# Minibinder variants against an Amycolatopsis anti-anti-sigma factor

Target, an anti-anti-sigma factor from Amycolatopsis: MDTSSNHVTVTKRLTVAVTVTATGHAVVTVAGELDAATTARFADCLGGTLHPSCGAVVVDLSGVTFCAAAGLRALLNFTGEARVRGVPVAVVADHTAVTRPVQVLQLTQALSLHERLPDALAWLAVPPCPAGSGPHRPAS

Starting binder: MDSFDIWLKDRSPKELYKMVVKLFKLIPKIIVKFKKGKESKEYTEEEFKKEIRQFMSFIELIIDAIIEKEER

Computed backbone of the complex, before any changes:
Amino acid sequence: MDTSSNHVTVTKRLTVAVTVTATGHAVVTVAGELDAATTARFADCLGGTLHPSCGAVVVDLSGVTFCAAAGLRALLNFTGEARVRGVPVAVVADHTAVTRPVQVLQLTQALSLHERLPDALAWLAVPPCPAGSGPHRPAS
Amino acid sequence: MDSFDIWLKDRSPKELYKMVVKLFKLIPKIIVKFKKGKESKEYTEEEFKKEIRQFMSFIELIIDAIIEKEER
């Protein structure tokens, strides 16, 4: 179970699993339905990832089969809070339950939406351009 | 003001109205999908109701944003 400080939250229709990688990234794997009844639990789990040792967060929604407006609001609010704290966030989704509302509301860029987990992880690993000669690779 | 409210504030009323129209245009497609899926058992009544609730929740959200912009 505990390969990277895993946490799993299960409710009637929602599963949220948090895996912390060796590099300090949190991968939040979500499965099931995000609606008014489950959104509070989802938001709590996301908020728990923003501790001082967190390097970045990936929210993997590939297992989400339903996402109401409350779920999307919670997600966008989380990305905003993470931004204030300087924590990069990427979102993974390829199911139309999530991608369609995101596209209609034009939130793809605001959520840093990626189709697959490897794409999100690669995006988080790349520092912003240009090709500077910095001593290390921060998000700047 | 939360990040969702900030994002909505950055949308013009015209953009918000267009989003509502897009959502309403999808409802007939959902109804057709239900009729076809019911016959083939690929799309249940529960799935249909859930998809309709999803779109209605987004419509409500955008309408609330339009109202909020008109009050400010």

All structures, and all judgments of whether a mutation strengthens, weakens or preserves binding, are computed rather than measured.

## Binder helices 1 and 3

Under E51M, predicted affinity for the target goes down. Binder E51, in helix 3, has no stable target contact, and the variant cannot be placed reliably, so the contacts do not explain the loss. The starting design remains the parent.

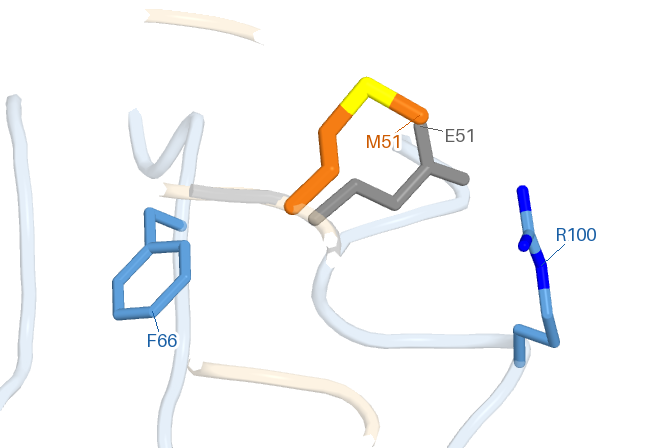
E51M overlaid on the parent's pose near target F66 and R100, with the old side chain gray, the new one orange and target residues blue. In every panel, a dashed line is a polar contact in that particular model; the text goes by what most predictions agree on, which may be fewer bonds.

The S3L/F55Y variant, modelled with the target, is seemingly a stronger binder. In helix 1, L3 keeps the serine's backbone hydrogen bond to target N77 and reaches target L76, plausibly a good nonpolar match. In helix 3, Y55 lies against target R100 as the phenylalanine did. Neither mutation is tested alone, and both enter the parent.

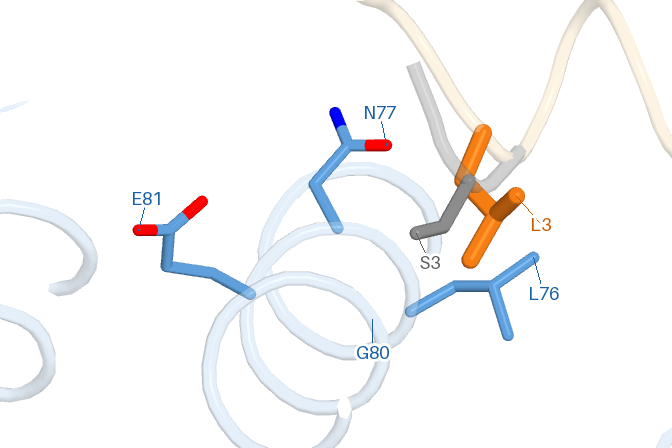
S3L beside target L76, N77 and G80.

Modelling D2K with L3F appears to leave binding about the same. The charge reversal in the binder's N-terminal loop removes a salt bridge to target R73, while F3 extends from target L76 to G80. The effects may offset each other, and neither mutation is kept.

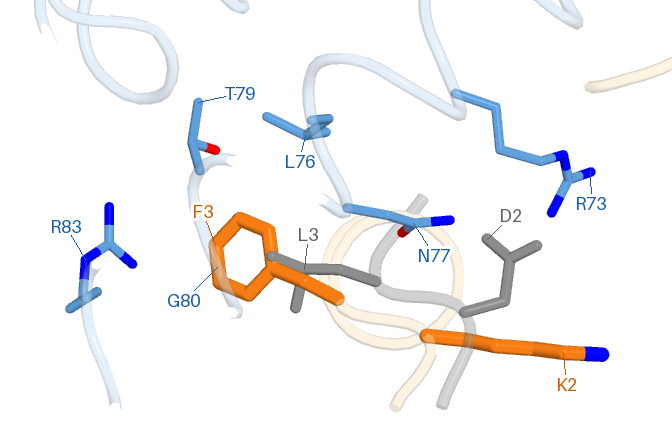
D2K and L3F near target R73, L76, N77 and G80.

Computed affinity after F4D and E15F stands below the parent's. F4 touches target R73, L76, L105 and L107, a largely nonpolar patch that aspartate does not engage, and binder D2 and D5 lose their salt bridges to R73. F15 in helix 2 gains contact with target Q106, but the pair is dropped.

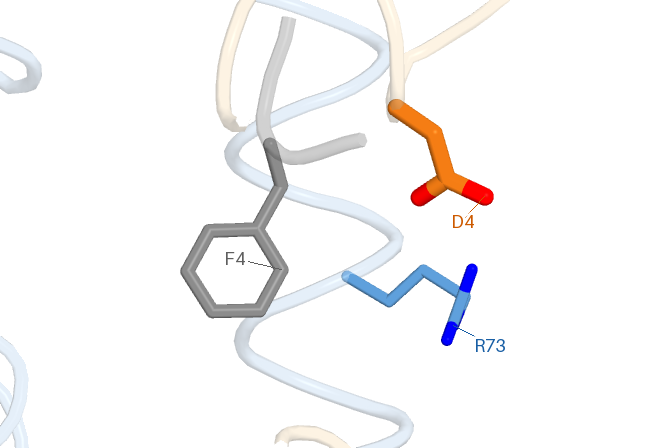
F4D near target R73, with the parent overlaid on the variant's pose.

## Binder helix 2 and the aromatic positions of helix 3

After K33R, the binder is expected to lose affinity. Neither side chain at this helix 2 position holds a target contact. Binder W7 loses touch with target Q106, but the link to the mutation is unclear. K33 stays.

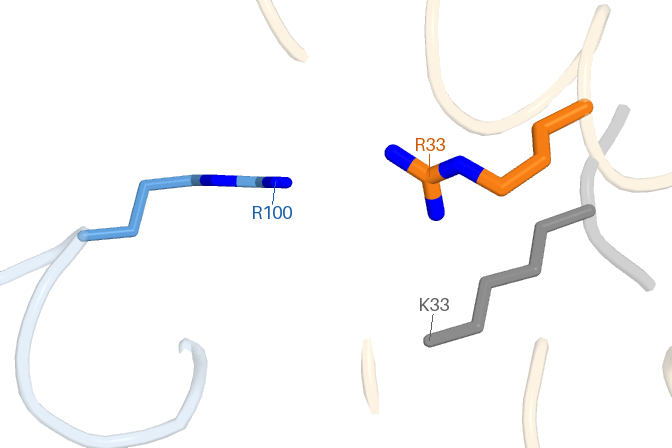
K33R with target R100.

Under M1K and F58Q, predicted affinity falls sharply. M1 only grazes target N77, whereas F58 in helix 3 occupies a pocket of target A68, A69, L72, P101 and L105. A polar amide probably suits this nonpolar site poorly, though the variant has no reliable pose to confirm it. Both mutations are discarded.

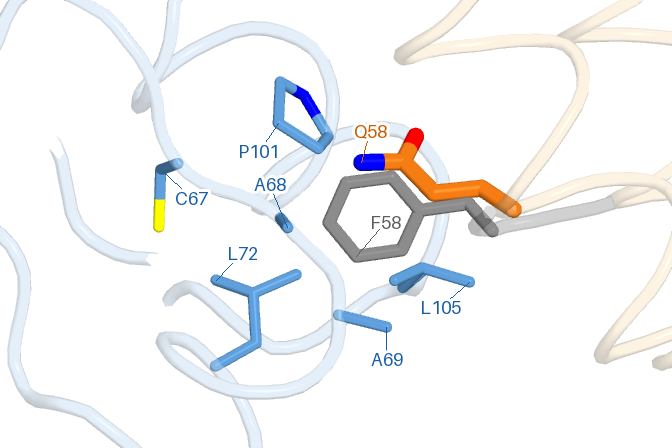
F58Q among target A68, A69, L72, P101 and L105.

The D2H/F58V variant is likewise modelled as a far weaker binder and is discarded. Its placement is again uncertain. Histidine removes the acid facing target R73, and valine is probably too short to fill the pocket, but the two effects cannot be separated.

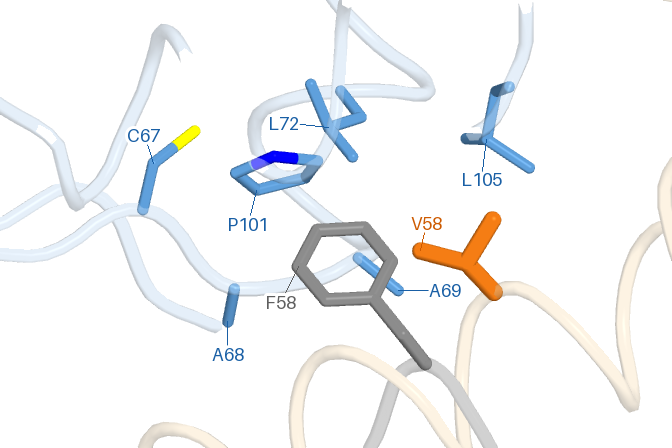
F58V among target A68, A69, L72, P101 and L105.

Modelling L3I with Y55W appears to impair binding. I3 touches target N77 and G80 instead of L76, while W55 lies against target R100 and P101. Either the lost leucine contact or the bulkier ring could be responsible, and the parent is unchanged.

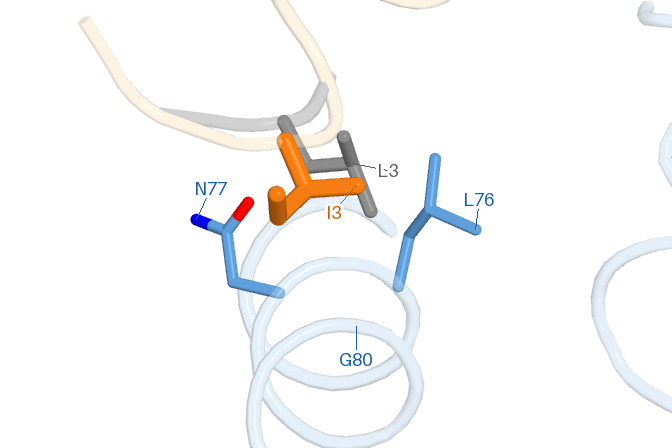
L3I beside target L76, N77 and G80.

Computed affinity after F58Y stands above the parent's. The ring keeps its pocket contacts and adds hydrogen bonds to the backbone of target C67 and A68, although binder Q54 loses its bond to target A97. The hydroxyl presumably satisfies polar backbone groups at the edge of an otherwise nonpolar site. Y58 is carried forward.

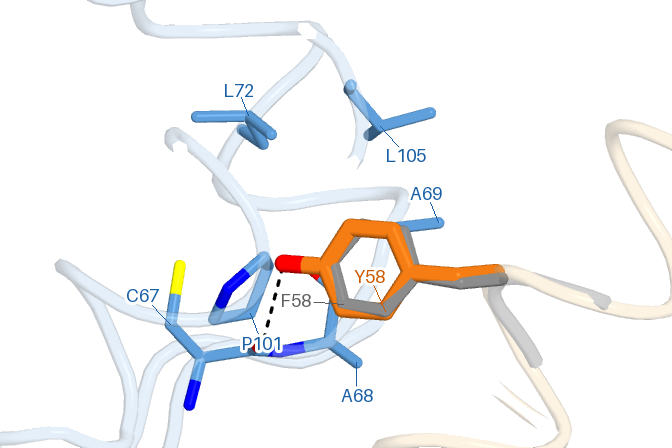
F58Y with target C67, A68, A69, L72, P101 and L105.

After Y58W, the binder is expected to show a large loss in affinity. Tryptophan still reaches the pocket but lacks the bonds to target C67 and A68, and binder S57 loses its bond to the backbone of target A69. Phenylalanine fares adequately without a hydroxyl, so the indole's size or shape probably contributes. Y58 stays.

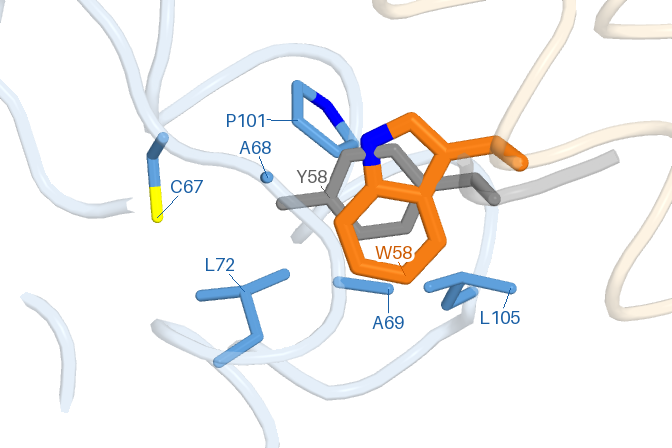
Y58W with target C67, A68, A69, L72, P101 and L105.

## The target loops at E33, F66 and Q106

Under K50Y and L61M, both in helix 3, predicted affinity goes down. Y50 still touches target E33 and F66 and adds a hydrogen bond to target D35, but gives up the salt bridge to E33. M61 sits more firmly against target A69. The new contacts may not repay the lost charge pair, and the variant is set aside.

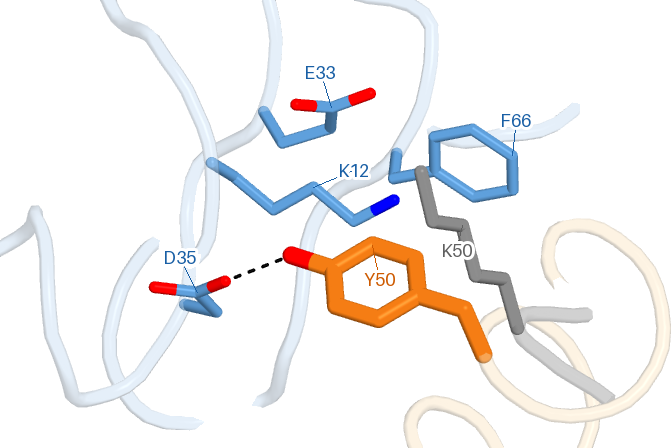
K50Y near target E33, D35 and F66.

The F4Y/Q54S variant, modelled with the target, is seemingly little different as a binder. Y4 leaves the nonpolar patch, while S54 keeps contact with target F66 and the hydrogen bond to the C67 backbone. New contacts from binder M1 to target G80 and R83 may compensate. The parent is retained.

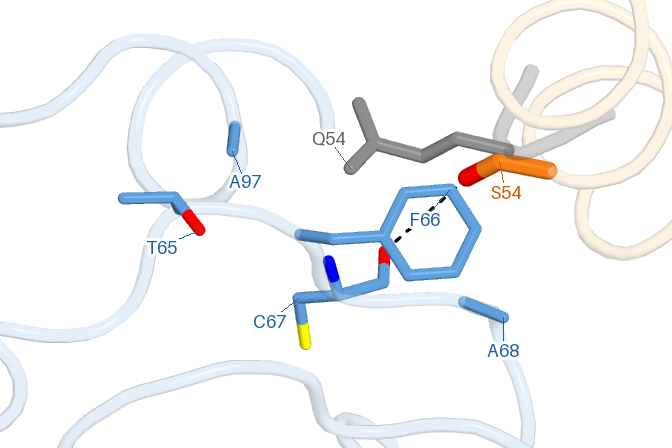
Q54S near target F66, C67 and A97.

Modelling R11F with K50R appears to enhance binding. In the loop after helix 1, F11 rests against target Q106, where arginine made no lasting contact. R50 preserves the salt bridge to target E33 and the contact with F66. The added ring contact is a plausible cause, though not isolated, and both mutations are kept.

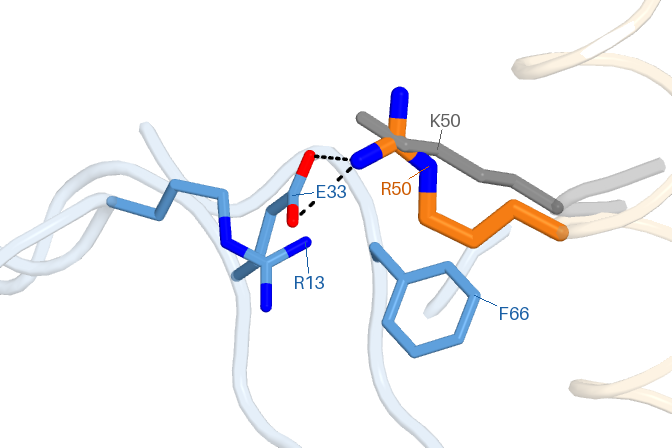
K50R with target E33 and F66.

Computed affinity after F11T and E51R stands far below the parent's, and no dependable pose emerges. T11 removes the ring beside target Q106, yet earlier parents did without it. This second replacement of E51 hints at an indirect role for the glutamate, which the contacts do not reveal. Neither mutation is kept.

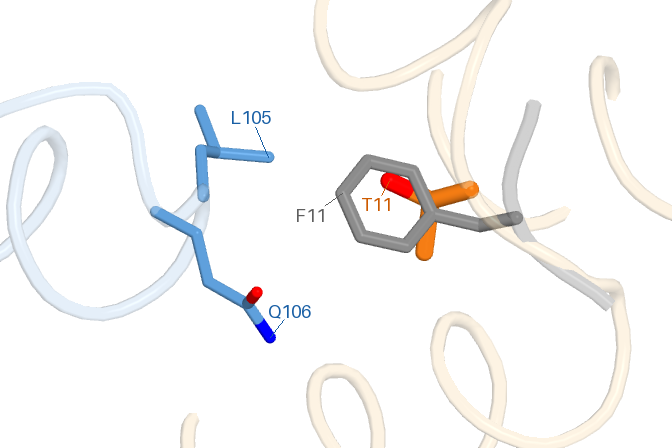
F11T overlaid on the parent's pose near target L105 and Q106.

After K22L and R50F, the binder is expected to lose much affinity. L22 in helix 2 still touches target V104, but F50 leaves target E33 and F66 for A36. The binder shifts, and its F4 loses target L72 and R73. As with K50Y, the result suggests that E33 favors a cationic partner. The parent stands.

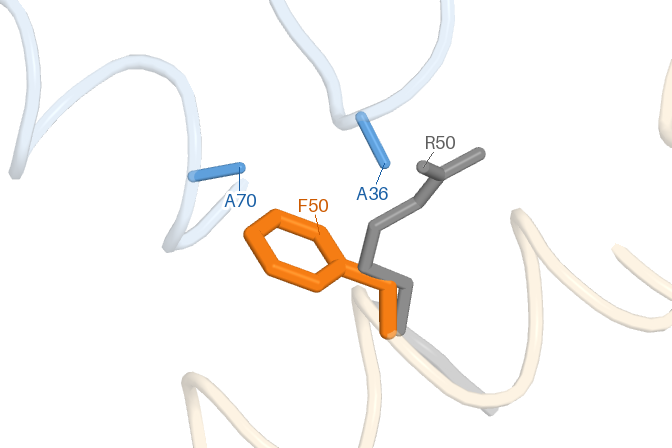
R50F near target A36 and A70, with the parent overlaid on the variant's pose.

## The binder's N-terminus and helix 2

Under D2T and K22G, predicted affinity drops steeply. T2 forms no salt bridge to target R73, and G22 scarcely reaches target V104. The binder shifts, and its D5 also loses R73. Since D2K was tolerated alongside L3F, the missing acid may not be the whole cause, and glycine could also loosen helix 2. Both mutations are dropped.

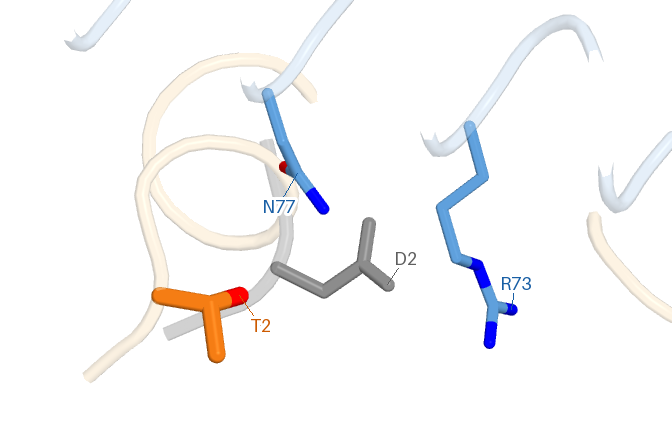
D2T near target R73 and N77.

The F4I/L26R variant is modelled as a stronger binder. I4 retains target L72, R73 and L76 but releases L105 and L107, while binder D2 gains contact with target N77. R26 lies against target R100, as leucine did, despite their like charges. The contacts offer no clear reason for the gain, and both mutations enter the parent.

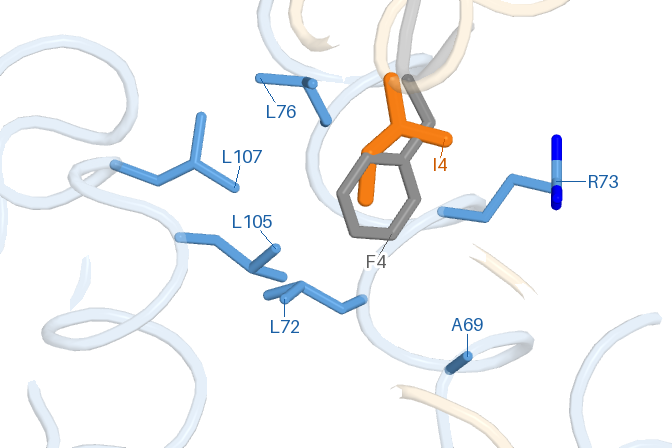
F4I among target L72, R73, L76, L105 and L107.

Modelling M1P appears to leave binding essentially unaffected. Neither residue engages the target consistently, and the only loss is binder D2's side-by-side contact with target N77. M1 stays.

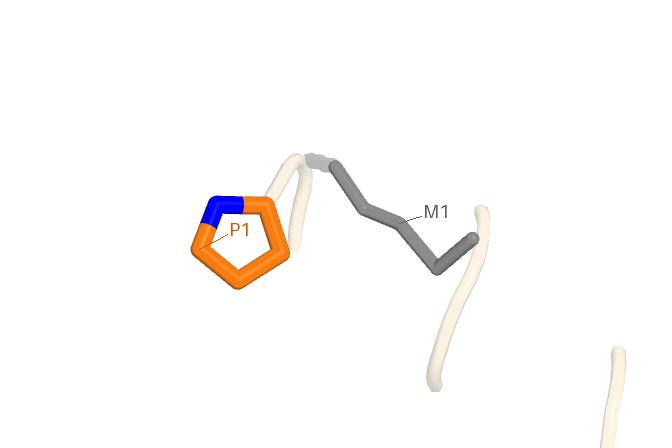
M1P, with no target residue close enough to be drawn.

## The overall interface

The best design is the parent established by F4I/L26R. It carries S3L, F4I, R11F, L26R, K50R, F55Y and F58Y, and is predicted to bind far better than the starting design, with a confidently modelled interface.

Final binder: MDLIDIWLKDFSPKELYKMVVKLFKRIPKIIVKFKKGKESKEYTEEEFKREIRQYMSYIELIIDAIIEKEER

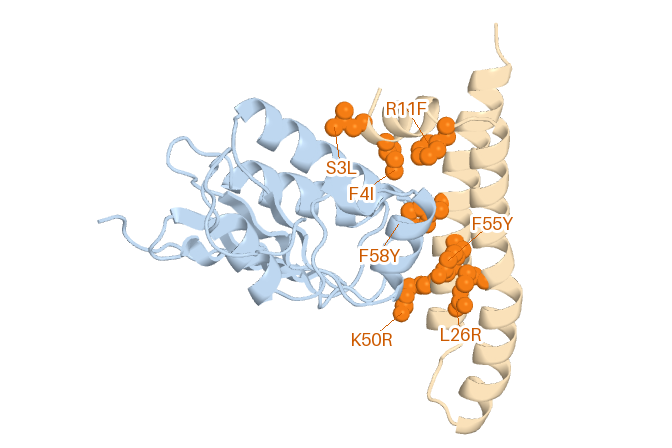
The final complex, with the target pale blue, the binder pale orange and side chains that differ from the start as orange spheres.

The clearest predicted preference is tyrosine at binder position 58, filling the pocket of target A68, A69, L72, P101 and L105 and bonding to the C67 and A68 backbone. Phenylalanine serves less well. Binder Q54 and S57 add hydrogen bonds to the neighboring target backbone.

Around this site, the predictions favor a cation at binder position 50 for target E33, and they retain acidic D2 and D5 opposite target R73. Nonpolar L3 and I4 cover target L76, while binder W7, M19, K22, L23 and I62 meet the stretch from target V104 to L107. Binder F11 against target Q106, and Y55 and R26 against target R100, belong to favored variants, though each is supported only as part of a pair.

The predictions disfavor tryptophan at binder position 58, as well as the isolated mutations E51M and K33R, even though these two lie outside the contact surface. With less certainty, because they come from paired mutations, they also argue against glutamine or valine at binder position 58, aromatics at 50, aspartate at 4 and glycine at 22.